The starting design was a helical minibinder of 92 residues, set against the protein component of Treponema ribonuclease P.

Target sequence: MSNFTFSGEERLRDRSCIKAVFQKGLKLSLNGVSLLILPNGLEYNRFLCTFRRGFGSAVMRNRSRRISKEAYRHIKHRLKTGNDIILLVFSEKDSYSLRLEQLTALFLKAKMYNDEAL

Starting binder sequence: MTFKELLEEALEAAKEKDFERIQRAYKEAAKRVDKVAKEEIEEDLKLANEIMDVLEKLPDNGDEEEEEEIVIAMAQISLIQDGLKELRARLQ

The two are predicted to dock like this:
């Protein structure tokens, strides 16, 4: 299923693809995060949450990653498909509502919403 | 003309209150600084690409913590490359 699940295929894991997003992706920033987006030629999006060096403890990274995945999962059915997406987190000030606000705004700036989802 | 020679020219122009010669020497010195900066930036971008290639090709031993550290390092190199590209654009 379901449009609200986060399958293994929707995880961006391949290092060559990750490198391509860092090198060629559209980069948009908001206080505390950056979003990088690159077309992937697939029929679905892939998502990765990662961190600046020295972000915090493994516990803090795991919590931030969980919050980010939950916020992405809420939004993803409204997004255009066919992109690899990296969320780079800088700020340890994390909440689900903040992350949802950040992702919503960044995907809007990136023109990633379907016309019907707007 | 070396950077020292340009500064010596500006010094002589200053003694003569030749403000136009001072301005010309400064403009030439600025071009030389920009050239050295451009060359260093290109070398640093080349090294950053080499580091990124090494990180991409490191063995995958199934260690999720190591994999996270590799991706964090890739993000760090990307941030450095962004900064270098911004500096390069300012020198264009």
């Amino acid at each position: 299923m379901s449009n609200f699940t986060f399958s293994g295929e929707e995880r961006l894991r391949d290092r060559s693809c990750i490198k391509a997003v860092f090198q060629k992706g559209l980069k948009l920033s908001l206080n505390g995060v950056s979003l990088l987006i690159l077309p992937n030629g697939l029929e679905y999006n892939r998502f990765l949450c990662t961190f600046r060096r020295g972000f915090g403890s493994a516990v803090m990274r795991n919590r931030s990653r969980r919050i980010s995945k939950e916020a992405y999962r809420h939004i993803k059915h409204r997004l255009k498909t066919g992109n690899d997406i990296i969320l780079l987190v800088f700020s340890e000030k994390d909440s689900y509502s903040l992350r949802l606000e950040q992702l919503t705004a960044l995907f809007l700036k990136a023109k990633m919403y379907n016309d019907e989802a707007l | 003309m070396t950077f020292k020679e340009l500064l010596e020219e500006a010094l002589e122009a200053a003694k003569e209150k030749d403000f136009e010669r001072i301005q010309r020497a400064y403009k030439e010195a600025a071009k030389r600084v920009d050239k050295v900066a451009k060359e260093e930036i290109e070398e640093d971008l080349k090294l950053a690409n080499e580091i990124m290639d090494v990180l991409e090709k490191l063995p995958d031993n199934g260690d999720e913590e190591e994999e996270e550290e590799i991706v964090i390092a890739m993000a760090q190199i990307s941030l450095i490359q962004d900064g270098l590209k911004e500096l390069r654009a300012r020198l264009q």

All structures and binding outcomes here were computed, and none was measured experimentally.

The binder's fourth helix laid Val71, Met74, Ala75, Ser78 and Leu79 across a largely nonpolar target patch that included Ile18, Phe22, Leu88 and Phe90. Around it, binder carboxylates paired with target Arg15, Lys19, Lys27, Arg61 and Arg65. The end of the third helix and the following loop held target Arg15 through backbone hydrogen bonds.

## Mutant 1: R24E

The predicted binding call for R24E was no change. Neither arginine nor glutamate at this second-helix position kept in contact with the target, and the starting sequence remained the working design.

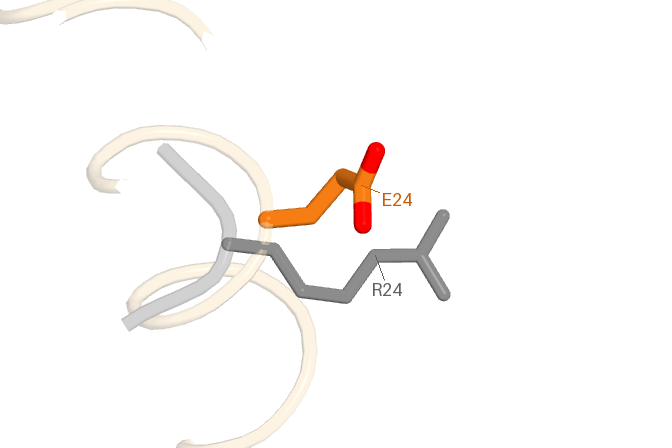
R24E, with the old binder laid onto the new pose; close-ups show old side chains in gray, new ones in orange and nearby target residues (none here) in blue. Only one of the repeated predictions is pictured each time, with dashes for its possible hydrogen bonds; the text counts only contacts that most of the models share.

## Mutant 2: E67P, S78N, Q81R

With E67P, S78N and Q81R, modelled binding was far looser, and the binder could not be placed reliably. Glu67 had paired with target Arg15 and Ser78 had touched target Phe22, while Gln81 had no regular partner. Proline may have disturbed the fourth helix, but its effect was not isolated.

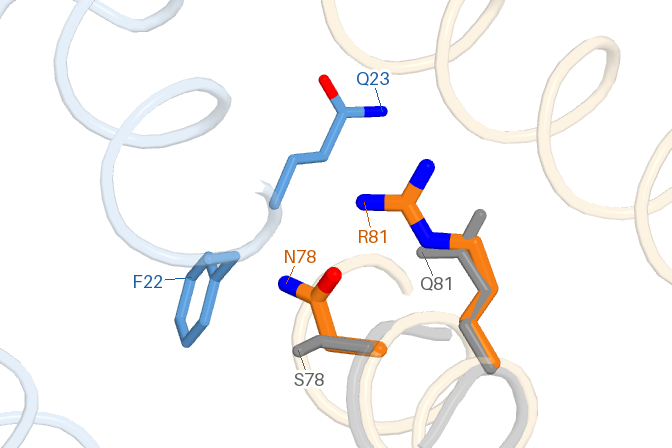
S78N and Q81R, laid onto the earlier pose beside target Phe22 and Gln23.

## Mutant 3: A75L

Given A75L, the binder was expected to bind worse. Leucine met target Phe22 and Leu88 as alanine had, but binder Leu79 lost target Leu88 and Phe90, and binder Met74 lost target Ile18. Although other contacts formed, the larger side chain apparently unsettled its neighbours.

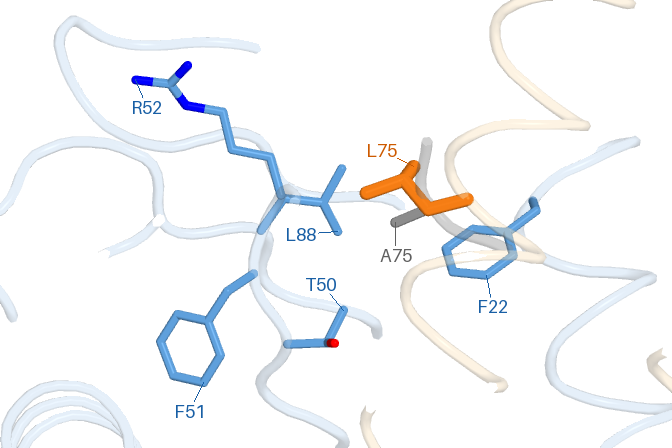
A75L among target Phe22, Thr50, Phe51, Arg52 and Leu88.

## Mutant 4: A48G

Once A48G was in the sequence, predicted affinity was essentially unchanged. This third-helix position had no lasting target contact before or after, and the edit was not kept.

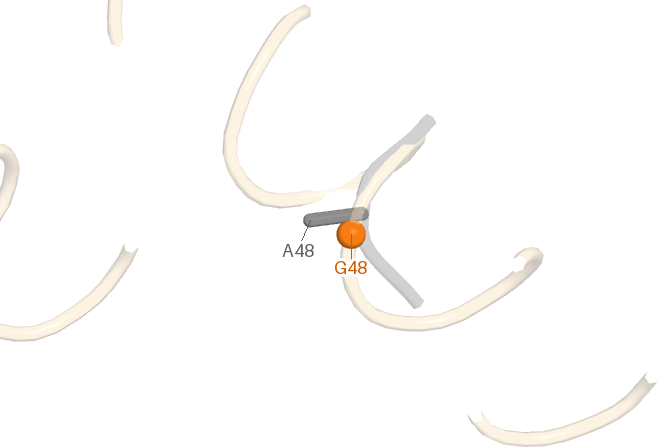
A48G, with no target residue close enough to draw.

## Mutant 5: P59Q, I72M, D82Y

The computed call for P59Q, I72M and D82Y was a large loss. Originally, loop residue Pro59 grazed target Arg15, Ile72 lay against target Arg53, and Asp82 paired with target Lys27. Tyrosine removed that last negative charge, but without a dependable pose the cause remained unresolved.

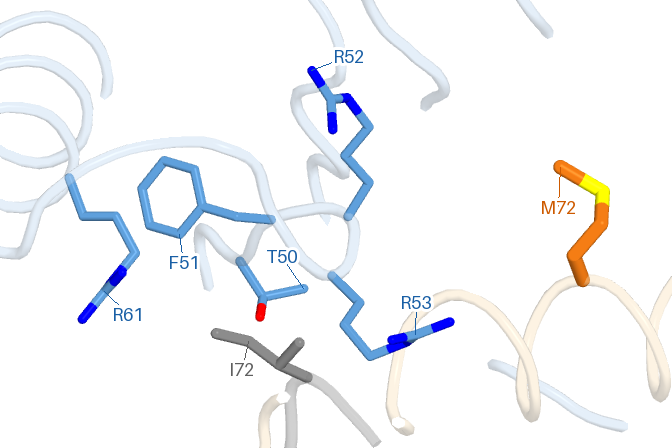
I72M, laid onto the earlier pose near target Thr50, Phe51, Arg52, Arg53 and Arg61.

## Mutant 6: D60S

D60S was modelled on par with the working design. Aspartate and serine alike only brushed target Arg15 from the loop, so the starting sequence stayed in place.

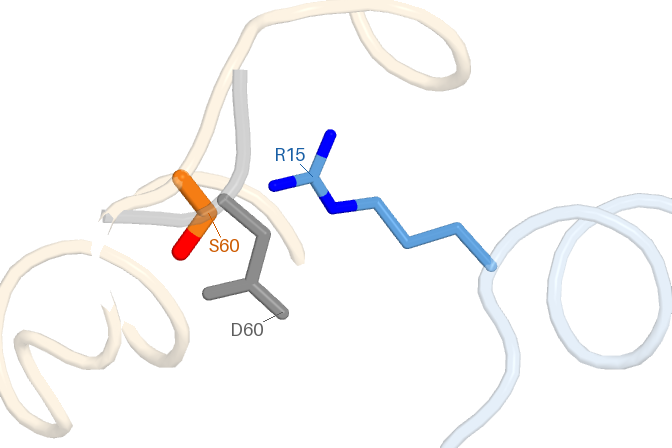
D60S beside target Arg15.

## Mutant 7: D60S, E67F, A75Y

Given D60S, E67F and A75Y, the binder was predicted to bind better. Position 67 exchanged its salt bridge to target Arg15 for packing against target Arg13 and Ile18. Tyr75 retained target Phe22 and Leu88, Ser60 stayed marginal, and binder Gln23 reached target Arg53.

Since D60S alone had been neutral, the gain plausibly came from one or both aromatic rings covering nonpolar surface. All three edits entered the working design.

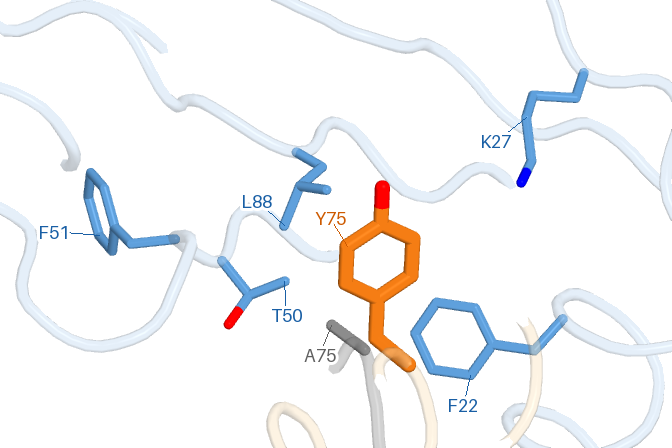
A75Y among target Phe22, Lys27, Thr50, Phe51 and Leu88.

## Mutant 8: E69D

Once E69D was added, computed affinity was higher. The shorter fourth-helix side chain preserved a salt bridge to target Arg53, while binder Phe19, Phe67 and Ile72 gained packing against target Arg53, Leu48 and Arg52, respectively. Holding the charge nearer the backbone may have let the surfaces settle together. The edit was carried forward.

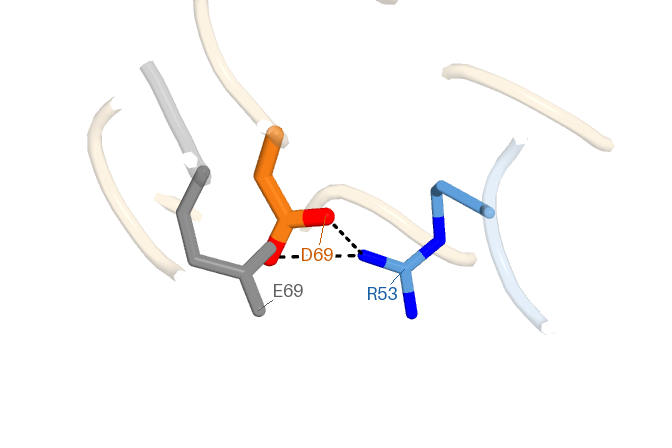
E69D beside target Arg53.

## Mutant 9: I72M

The predicted call for I72M alone was a gain. Isoleucine had touched target Arg52 and Phe90; methionine kept both and added Thr50, Phe51 and Leu88. Its longer, unbranched chain probably followed this surface more closely. An edit previously discarded as part of a triple mutant thus joined the working design.

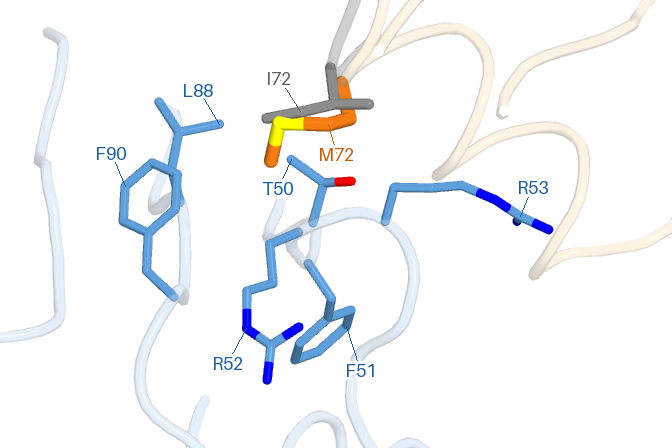
I72M among target Thr50, Phe51, Arg52, Arg53, Leu88 and Phe90.

## Mutant 10: E20Q, E56K, F67W

With E20Q, E56K and F67W, modelled binding was looser than in the working design. Gln20 gave up a salt bridge to target Arg53, and Lys56 put a positive charge beside target Lys19, formerly the glutamate's partner. Trp67 touched target Arg15 in place of Leu48. Poorer charge pairing was a reasonable explanation, though the larger ring may have contributed.

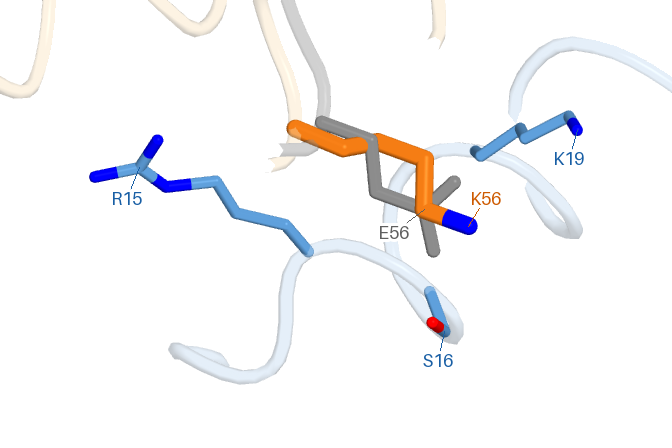
E56K near target Arg15, Ser16 and Lys19.

## Mutant 11: Q23E, S60D, D69E

Given Q23E, S60D and D69E, the binder was expected to bind much as before. Asp69 had by now bridged both target Arg53 and Arg61, whereas Glu69 reached only Arg53. A new salt bridge from binder Glu23 to that same arginine may have compensated, while position 60 remained peripheral. None of these edits was retained.

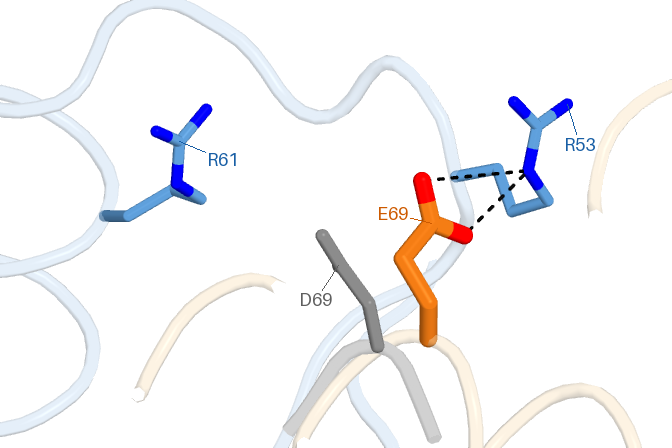
D69E near target Arg53 and Arg61.

## Mutant 12: Y75Q

Once Y75Q was introduced, predicted affinity was far lower. Glutamine still met target Phe22 and Leu88 but lost Phe90, and binder Glu20 and Gln23 let go of target Arg53. A polar amide was probably ill suited to such nonpolar surroundings.

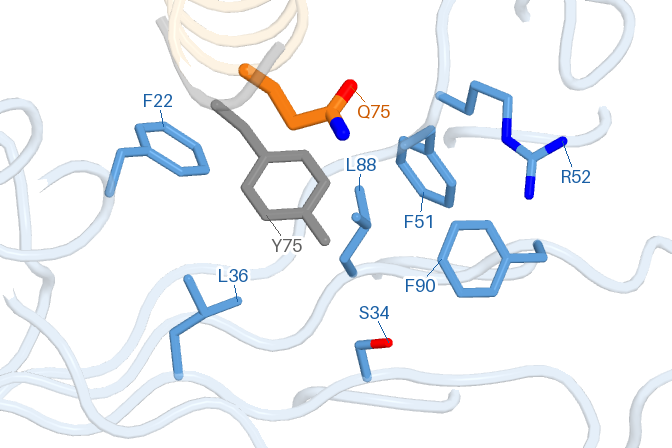
Y75Q with target residues including Phe22, Leu36, Leu88 and Phe90.

## Mutant 13: L55V

The computed binding call for L55V was no change. Valine lost the backbone hydrogen bond from this third-helix position to target Arg15, and some packing lapsed elsewhere. The contacts did not explain why this was tolerated, and the working design kept leucine.

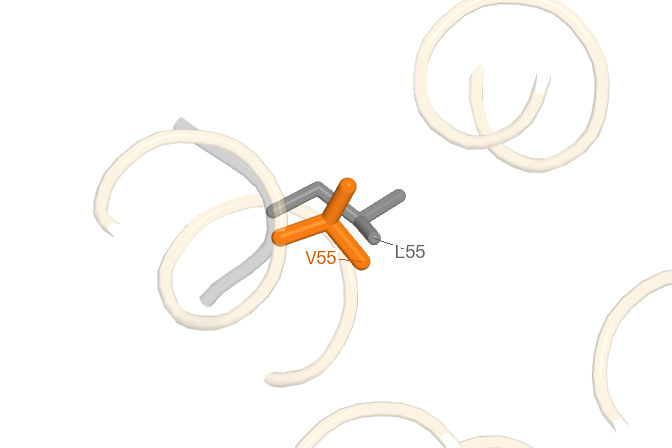
L55V, with no target residue close enough to draw.

## Mutant 14: E68Q

E68Q left modelled binding far looser than in the working design. From the fourth helix, Glu68 had bridged target Arg61 and Arg65 while lying against Thr50 and Phe51. Glutamine held only Thr50. Because the two side chains are nearly the same size, the comparison pointed strongly to the missing negative charge.

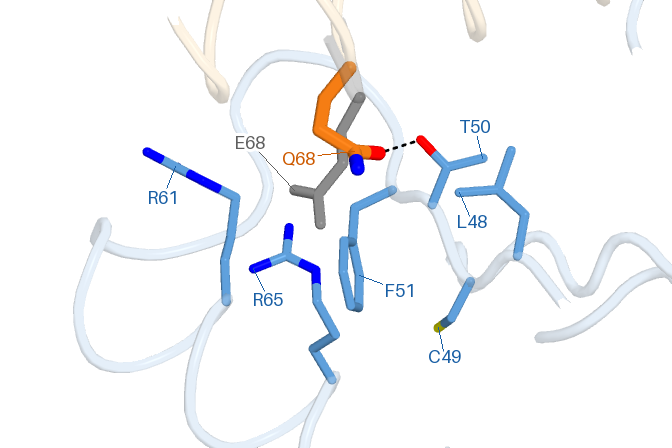
E68Q with target residues including Thr50, Phe51, Arg61 and Arg65.

## Mutant 15: E65D, F67N, E68Y

Given E65D, F67N and E68Y, the binder was predicted to bind far worse. Asp65 gained a salt bridge to target Arg61, but Tyr68 lost both of the glutamate's, although it hydrogen-bonded to target Arg65. Asn67 traded packing against target Arg13, Ile18 and Leu48 for a hydrogen bond to Arg15. The new polar contacts seemingly could not replace the lost ring and charge together.

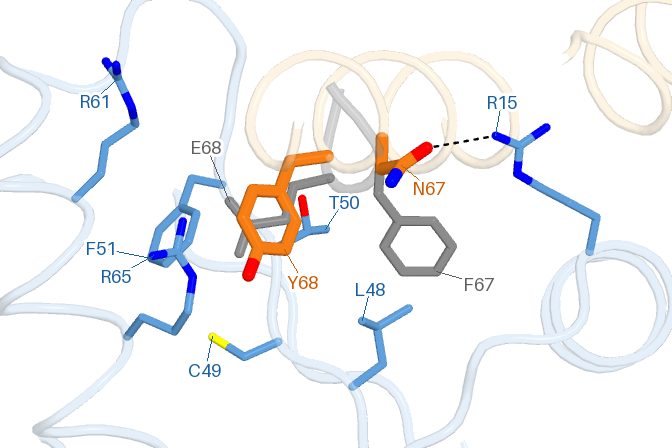
E68Y and F67N with target residues including Arg15, Leu48, Thr50, Arg61 and Arg65.

## Mutant 16: L55F

With L55F in the sequence, computed affinity was about the same. Phenylalanine preserved the backbone hydrogen bond to target Arg15 and was not adopted. Together with the valine result, this suggested that side-chain size mattered little here.

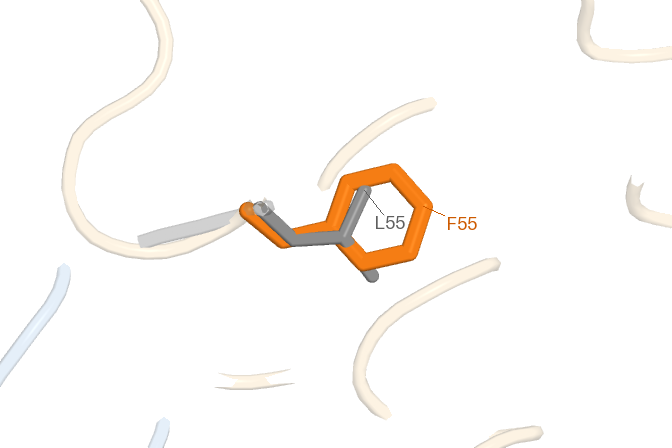
L55F, with no target residue near enough to show.

## Mutant 17: L58I

The predicted call for L58I was a large loss. The loop kept its backbone hydrogen bond to target Arg15, and only the contact between binder Met72 and target Thr50 disappeared. Branching nearer the backbone might have strained the loop, but the contacts did not account for so large an effect.

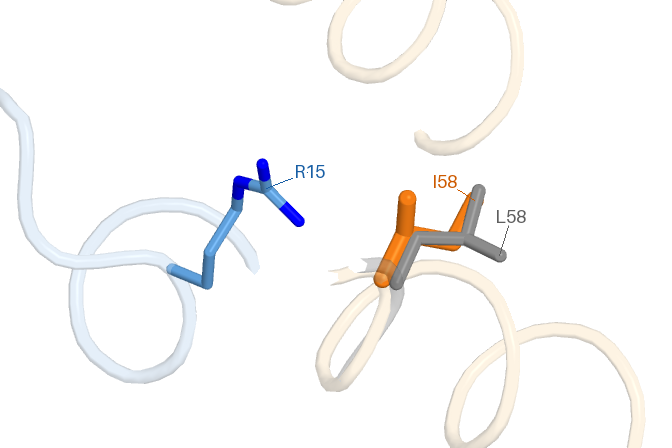
L58I beside target Arg15.

## Mutant 18: D69K

D69K was modelled as binding far more loosely than the working design. The salt bridges to target Arg53 and Arg61 vanished, and lysine found no stable partner. Repulsion by those arginines was the natural inference, since either acidic residue had been accommodated here.

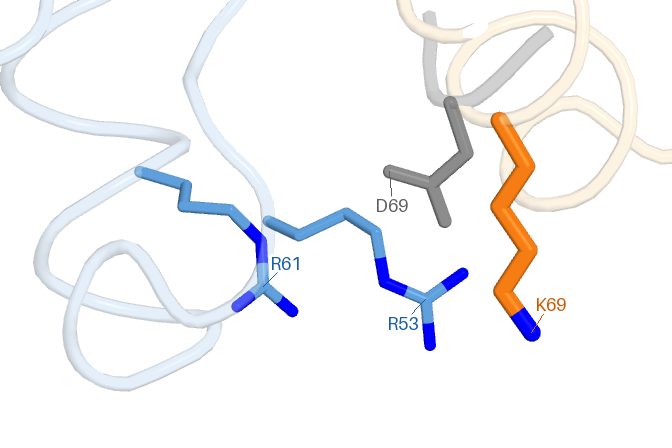
D69K near target Arg53 and Arg61.

## Mutant 19: Y75L

Given Y75L, the binder was expected to bind about equally well, and tyrosine stayed. Like glutamine, leucine kept target Phe22 and Leu88 and lost Phe90, so their different outcomes suggested that nonpolar character mattered more than that contact. Leucine had fared worse than alanine in the starting design, however, so its value apparently depended on its surroundings.

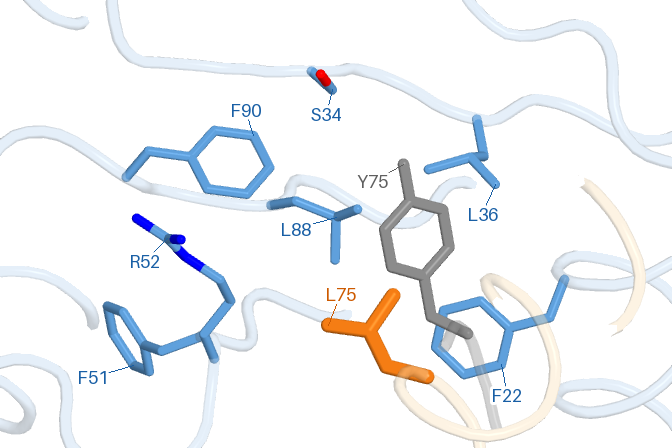
Y75L with target residues including Phe22, Leu36, Leu88 and Phe90.

## The final design

The best design was mutant 9, which carried D60S, E67F, E69D, I72M and A75Y. Its predicted binding was far better than that of the start, and its interface was modelled with confidence.

Final binder sequence: MTFKELLEEALEAAKEKDFERIQRAYKEAAKRVDKVAKEEIEEDLKLANEIMDVLEKLPSNGDEEEFEDIVMAMYQISLIQDGLKELRARLQ

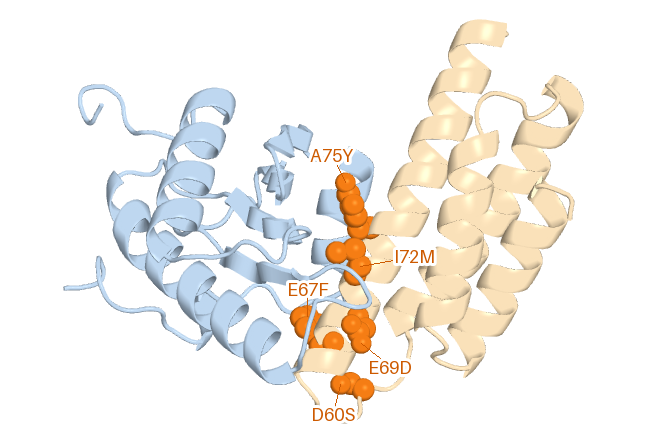
The final complex, with the target pale blue, the binder pale orange and side chains that differ from the start as orange spheres.

The predictions favored a fourth helix combining nonpolar packing with well-placed negative charge. Binder Phe67, Val71 and Met74 covered the region around target Ile18, flexible Met72 reached from target Thr50 to Phe90, and tyrosine or leucine at 75 suited target Phe22 and Leu88 in the final setting. Glutamate at 68 and an acid at 69, preferably aspartate, answered target Arg53, Arg61 and Arg65. Binder Glu20 and Glu56 added further salt bridges, while the backbone around Leu58 held target Arg15.

The predictions disfavored neutralizing binder position 68, reversing the charge at 69, placing a polar amide at 75 or putting isoleucine at 58. Proline or asparagine at 67 and lysine at 56 were also suspect, though seen only alongside other edits. Positions 24, 48, 55 and 60 tolerated the substitutions tried.